The target was the probable GTP-binding protein EngB from Pseudorhodoferax.

Target sequence: MTAPASAAAAPAPSAAAVATGWLHTARFLTTAPQLQFLPALEVPEIAFVGRSNAGKSTCINTLTQQKQLAFASKKPGRTQHINLFALGKQGVTDAVLADLPGYGYAAVPKADKVRWQQVMANYLVTRENLQGIVLLCDPRLGLTELDEVLLEVVRPRVEQGLKFLLLLTKADKLTRMEASKALAIAKLNAGGGEAMLFSALKRQGIDAASQLLWRWAHPEAAAPAPAQ

Starting binder: DDDDDDDDDDDDKEVRLFRLFFRIVIEALEEGNPEALAAFDDFEFSGDDDDPDSAYFVLSNNPYFSDYFRRFDDDDDDDDDDD

Computed backbone of the complex, before any changes:
């Protein structure tokens, strides 16, 4: 039996190409000052959190391959918002990225710091479609005490299925020994989550982080992975 | 004067407030208390109550949160200092 061969199909794209192509579809969806103004969504949502100087906007822009998608900075005293970006080809949204304002923002008034801690806690605990959290940390500065509070909350939830990545930014500024040490410590702090080195300048860690985010948003495409 | 007590105090209070916010929301969610969750989402500190000490006071007197504040206060005896 010789079924006619179908026309030669182009090779399937690599896992990295699938993930980076998907992230490139990122587009602004909405902005909100607090949780109650965010739309209720049924697609997976991945939140980016971290200290304001950890390089979060650069990371988002690098992963999505869009130079100005995430704002690089916000002026002190202005309303800081949660920004949502939709992902998905041909206008079909299959996931959302959430860019939360950086915490530990020394230039903001104390009232704004308290308000954002309140908003952050509310979002991270109660956002129903939150699938995963990317915590950005500059390894030269280490984890702040606020980062450690977030880790205390995240660890038990990772054991219950929350996805977590501790992303060590600006890895190009470390020696190989420093990077290896920082990564080992980050893996311990991430618990059952993941840890990675990342550098926008050297384009380090982009493919690995992109593939992880894609798998978080498409768990059926990764099934049946061992549930462990 | 190498005494940085004021800076350390502010950082400690910010961290404790952050933990308190998480505890309130987590416990309200686990108990299935939608009124406390809605109250927390709507709650705004006034300009006079915008520092961590004032925030503790306002939260402790709020009828939606006062039980969670007492639980946090009991757990905040800081057994974590041992390690």
């Amino acid at each position: 039996m010789t079924a006619p061969a179908s026309a030669a199909a182009a090779p399937a794209p690599s896992a990295a190409a699938v993930a980076t192509g998907w992230l490139h579809t990122a587009r602004f969806l909405t902005t909100a000052p607090q949780l109650q103004f965010l739309p209720a969504l049924e697609v997976p949502e991945i939140a980016f959190v971290g200290r304001s100087n950890a390089g979060k906007s650069t990371c988002i822009n690098t992963l999505t391959q869009q130079k100005q998608l995430a704002f690089a900075s916000k002026k002190p005293g202005r309303t800081q918002h949660i920004n949502l970006f939709a992902l998905g080809k041909q206008g079909v949204t299959d996931a959302v990225l959430a860019d939360l304002p950086g915490y530990g923002y020394a230039a903001v008034p104390k009232a704004d710091k308290v308000r954002w801690q309140q908003v952050m806690a509310n979002y991270l605990v109660t956002r129903e479609n939150l699938q995963g959290i990317v915590l950005l940390c500059d390894p030269r500065l280490g984890l702040t005490e606020l980062d450690e509070v977030l880790l205390e909350v995240v660890r038990p939830r990772v054991e219950q299925g929350l996805k977590f990545l501790l992303l060590l930014t600006k890895a190009d500024k470390l020696t190989r020994m420093e990077a290896s040490k920082a990564l080992a410590i980050a893996k311990l702090n991430a618990g059952g989550g993941e840890a990675m080195l990342f550098s926008a300048l050297k384009r380090q860690g982009i493919d690995a982080a992109s593939q992880l985010l894609w798998r978080w948003a498409h768990p059926e495409a990764a099934a049946p992975a061992p549930a462990q | 004067d190498d005494d940085d007590d004021d800076d350390d105090d502010d950082d400690d209070k910010e961290v404790r407030l952050f933990r308190l916010f998480f505890r309130i929301v987590i416990e309200a969610l686990e108990e299935g208390n939608p009124e406390a969750l809605a109250a927390f989402d709507d709650f705004e500190f006034s300009g006079d109550d915008d520092d961590p000490d004032s925030a503790y006071f306002v939260l402790s007197n709020n009828p939606y949160f006062s039980d969670y504040f007492r639980r946090f206060d009991d757990d905040d005896d800081d057994d974590d200092d041992d390690d």

All structures and binding effects here were computed, and would need experiments to confirm them.

Trial 1 made the binder mutations F18N, D41H and D50Y, and predicted binding deteriorated sharply relative to the reference, the best design so far (initially the starting binder). F18, in the first helix, had nestled among target Q117, M120, L146 and V149, a largely greasy patch ill suited to asparagine. D41, in the second helix, had hydrogen-bonded to target Q34 and N122, while loop residue D50 had touched target A111. No reliable binding pose emerged, so blame could not be divided.

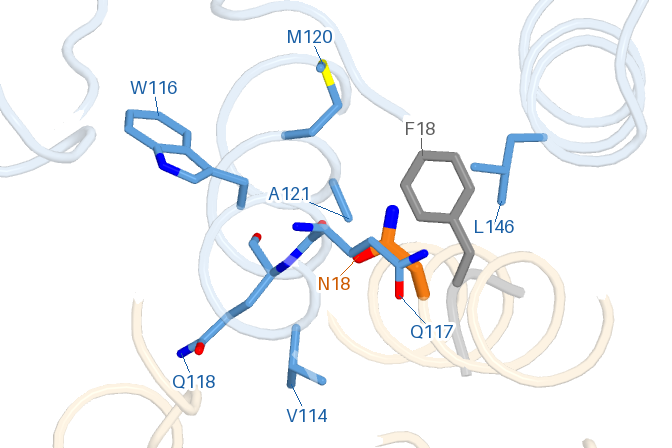
F18N overlaid on the reference pose near target Q117, M120 and L146, with the old side chain gray, the new one orange and target residues blue. Dashes in these pictures mark polar contacts in a single prediction; a bond that most other predictions lack is treated as absent in the text.

Trial 2 introduced F18H and R19K, and predicted affinity stood far below the reference's. Histidine kept a ring at 18 but was more polar, while lysine kept the charge of R19, which had formed a salt bridge with target E152, but shortened its reach. Either could have mattered, as the binder's placement was uncertain.

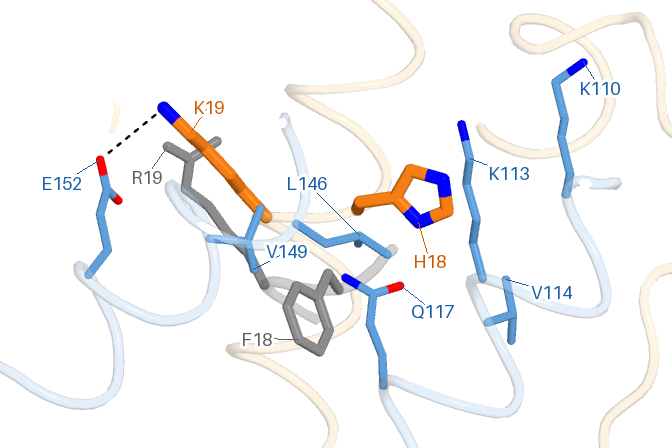
F18H and R19K with target Q117, L146, V149 and E152.

Trial 3 paired F22L with D50F, and the modelled interface was likely much worse than the reference's. F22, a helical turn beyond F18, had filled a hydrophobic patch of target A121, L124, V125, V149 and V153. Leucine may have been too small, but without a dependable pose, the new loop ring at 50 also remained suspect.

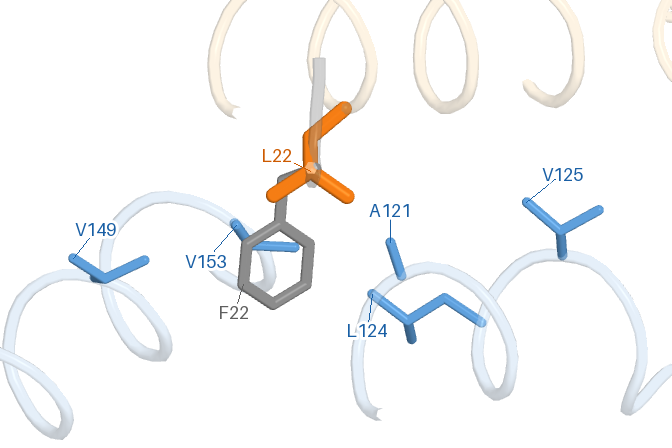
F22L among target A121, L124, V125, V149 and V153.

In trial 4, the model indicated that E14D and F45Y left binding about as strong as in the reference, which was retained. The shorter acid at 14 preserved both the salt bridge to target K113 and the backbone hydrogen bond to target Q117. In the loop, Y45 kept the old ring's contact with target V114 and also reached A111.

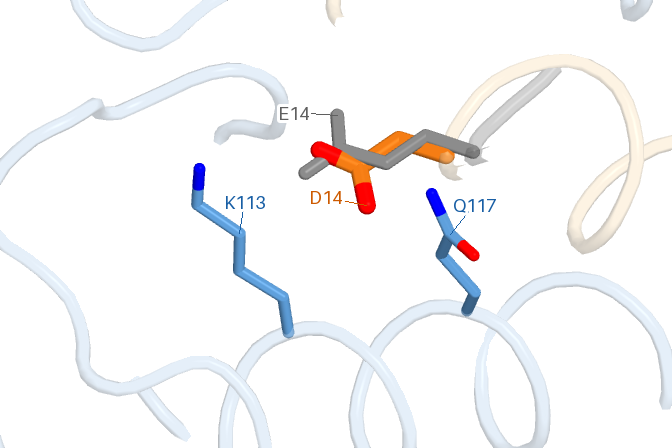
E14D beside target K113 and Q117.

If tested, trial 5's V15L and F22L would be expected to fall far behind the reference. L15 extended the valine's contact with target E145 to L146 and V149. However, L22 held only target A121 and V153, losing L124, V125 and V149, which suggested that extra contact nearby could not compensate for an underfilled patch.

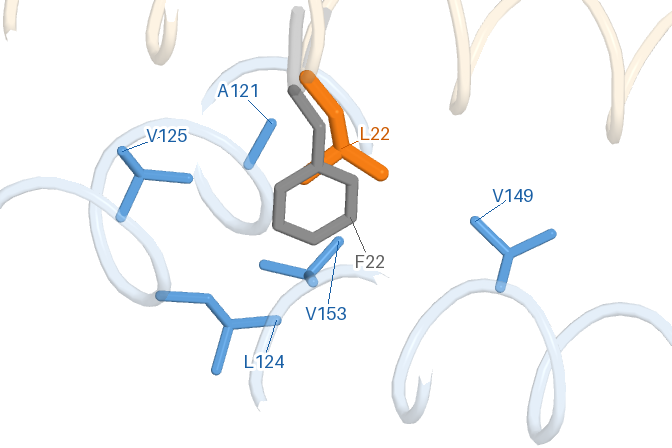
F22L facing target A121, L124, V125, V149 and V153.

In trial 6, the F18Y and R19K variant was computed to bind far less favorably than the reference. No credible pose was found. Tyrosine's hydroxyl may have been hard to bury near target M120 and L146, though R19K again prevented a clean reading of position 18.

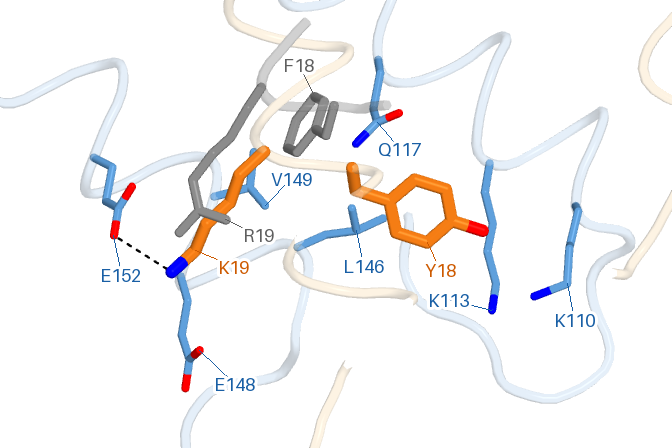
F18Y and R19K near target Q117, L146, V149 and E152.

Trial 7 brought E14L and F21M, and predicted binding improved over the reference. L14 traded the salt bridge for nonpolar contact with target K113 and kept its backbone bond to Q117. Flexible M21, in the first helix, gave up target V114 but stayed against Q117 and Q118. Binder F18 gained a backbone hydrogen bond to target Q117 and binder V25 reached target A121, perhaps reflecting a snugger helix. Both mutations were carried into the new reference.

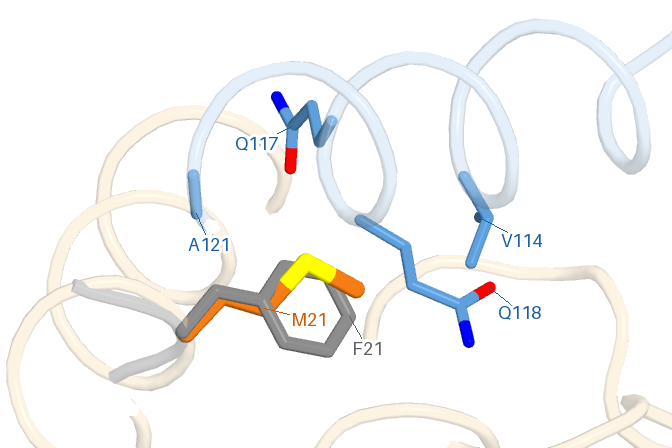
F21M with target V114, Q117, Q118 and A121.

After V25L and D42H in trial 8, predicted affinity stood roughly level with the reference's, and neither was kept. The larger L25 met the same target residues as valine: A121, N122 and V125. In the second helix, H42 preserved the hydrogen bond to target Q36, suggesting that this bond did not require an acid.

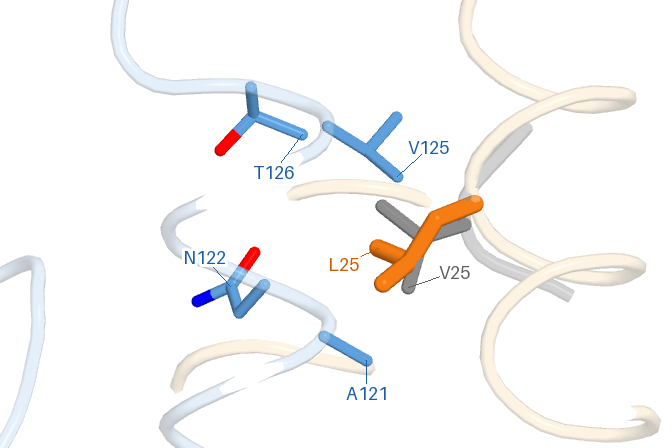
V25L against target A121, N122 and V125.

With F40S and D41S in trial 9, the computed interface was likely far poorer than the reference's. F40 had rested against target Q118 and N122, and D41 had bridged target Q34, Q36 and N122. Small serines probably could not cover that surface, although no trustworthy pose was available to show it.

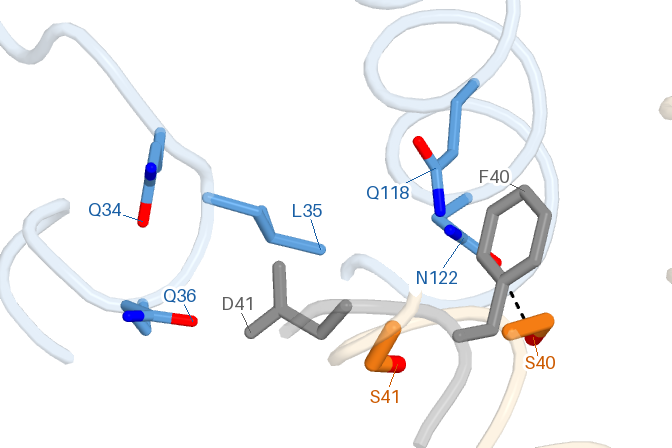
F40S and D41S near target Q34, Q36, Q118 and N122.

In trial 10, the model suggested that F22L, D41E and D48P weakened binding relative to the reference. L22 again reached only target A121 and V153. E41 bonded to the backbone of target Q36 but lost the aspartate's links to Q34 and N122. Loop position 48 made no lasting target contact before or after. Underfilling at 22 was again a plausible cause.

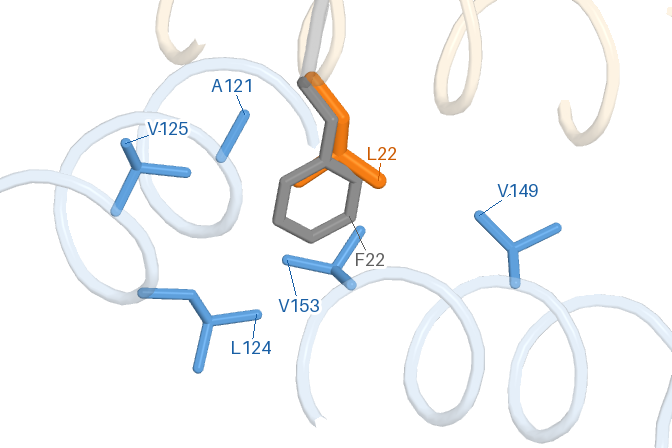
F22L beside target A121, L124, V125, V149 and V153.

Trial 11's M21Y and P52F would be expected to test well behind the reference. M21 had lain along target Q117 and Q118, while P52, in the third helix, had only grazed target V114. Phenylalanine had fitted at 21 earlier, so a ring alone was an unlikely cause. The hydroxyl or the bulk at 52 may have interfered, but the pose was unresolved.

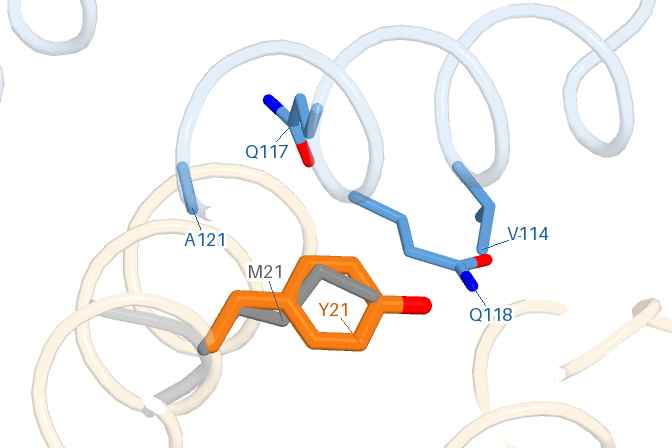
M21Y near target V114, Q117 and Q118.

In trial 12, the L14A, L29K and A55T variant bound less favorably than the reference in the modelled complex. K29, further along the first helix, added a hydrogen bond to the backbone of target V125, and T55, in the third, pressed closer to target V114. But A14 no longer reached target K113, and binder F18 lost its backbone bond to target Q117, losses that perhaps outweighed the gains.

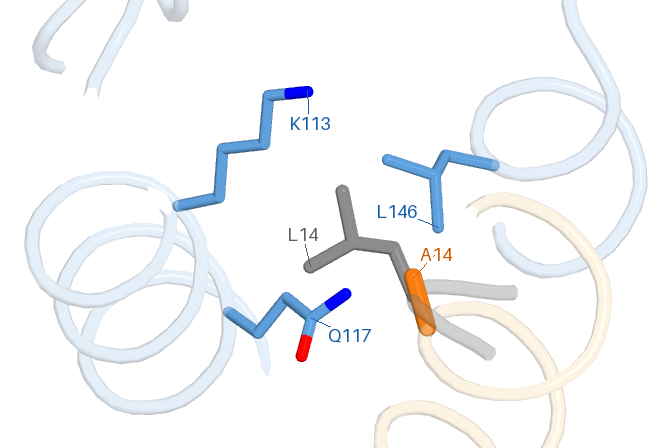
L14A with target K113, Q117 and L146.

Trial 13 combined V15A, L17F and F45W, and predicted binding fell steeply from the reference. A15 merely brushed target E145 and L146, where valine had sat firmly. F17 kept leucine's contact with target V114, while W45 added contact with target R115 and a hydrogen bond to Q118. Binder F18 lost its backbone bond and binder V25 left target A121, so the first helix may have been less well seated.

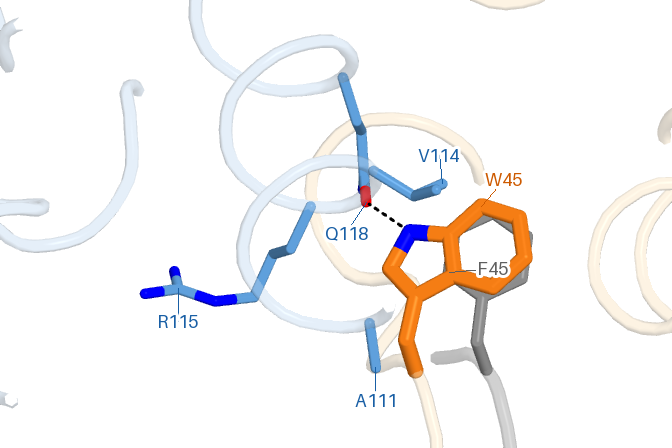
F45W among target A111, V114, R115 and Q118.

After D12I, L29K and D41Q in trial 14, predicted affinity stood above the reference's. I12, in the first helix, made no steady contact but removed a negative charge near target E145, presumably easing repulsion. K29 kept leucine's contact with target V125 and bonded to its backbone. Q41 gave up target Q34 but hydrogen-bonded to both Q36 and N122, as suits an amide that can donate and accept. All three entered the new reference, with no individual credit assignable.

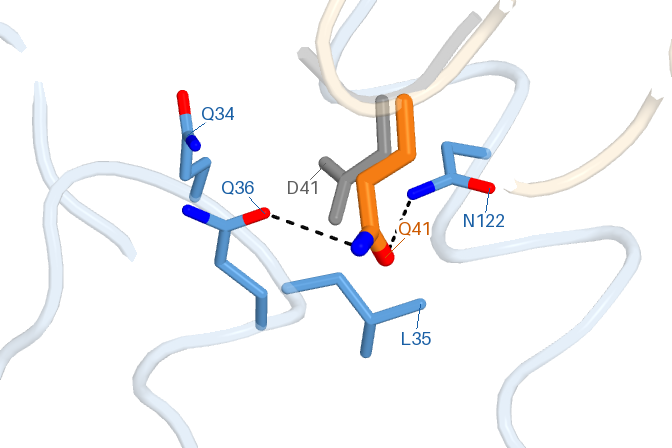
D41Q with target Q34, Q36 and N122.

With D10F, V15P and I26T in trial 15, the modelled interface was likely about equal to that of the reference, which stayed in place. F10 lay against target K110 and V114, which aspartate had scarcely approached. P15 lost target L146, and T26 lost V153 and nearly let go of V125. The pose shifted and binder D11 paired with target K113, so gains may have offset losses.

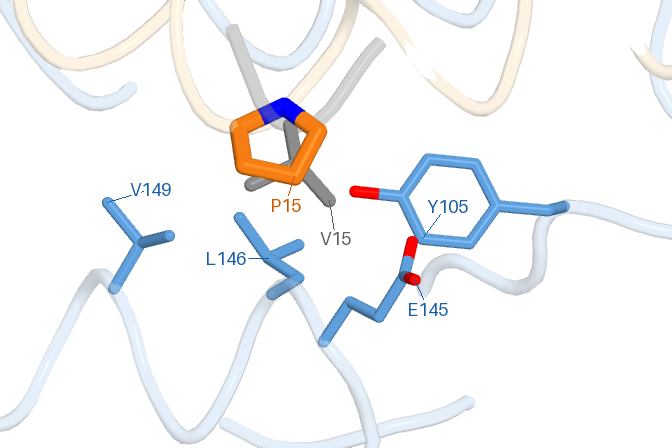
V15P near target E145, L146 and V149.

In trial 16, the model predicted that L14Q, V15P and D50M weakened binding compared with the reference. Q14 hydrogen-bonded to target Q117 but lost K113. P15 retained target E145 and L146, and M50 retained A111. Binder Q41 also lost its hydrogen bond to target N122, a distant change the local contacts did not explain.

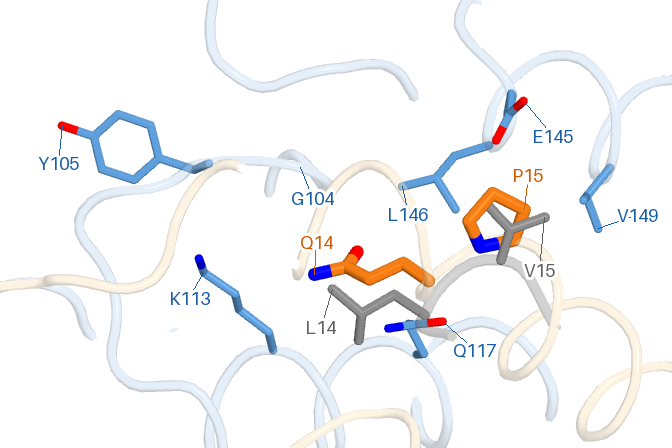
L14Q and V15P with target K113, Q117, E145 and L146.

The best design overall came from trial 14. It carried D12I, E14L, F21M, L29K and D41Q, and was predicted to bind better than the start, with a confidently modelled interface.

Final binder: DDDDDDDDDDDIKLVRLFRLMFRIVIEAKEEGNPEALAAFQDFEFSGDDDDPDSAYFVLSNNPYFSDYFRRFDDDDDDDDDDD

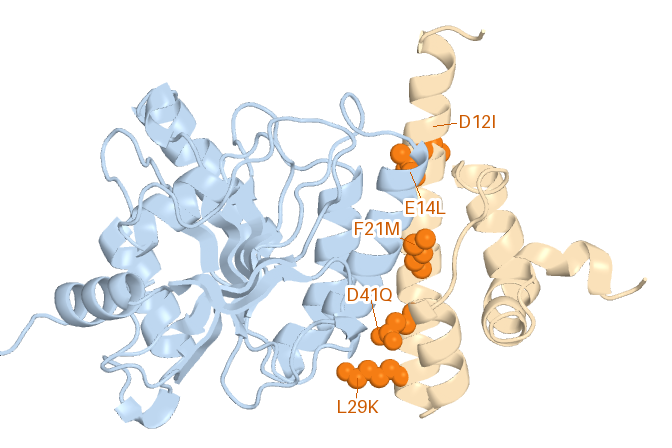
The whole final complex, with the target pale blue, the binder pale orange and side chains that differ from the start as orange spheres.

Although mutations were never tried singly, the predictions favored a helix presenting F18 and F22 to the hydrophobic target surface around M120, L124, L146, V149 and V153. Around that core, they favored leucine at binder position 14 against target K113, valine at 15, methionine at 21, a medium aliphatic residue at 25 and arginine at 19 facing target E152. At the edges, the favored design had an uncharged residue at 12 near target E145, lysine at 29 reaching the backbone of target V125, and F40 and Q41 covering target Q118, N122 and Q36. The predictions argued against polar groups at 18, shrinking 22, serines at 40 and 41, and replacements at 14 that lost touch with target K113.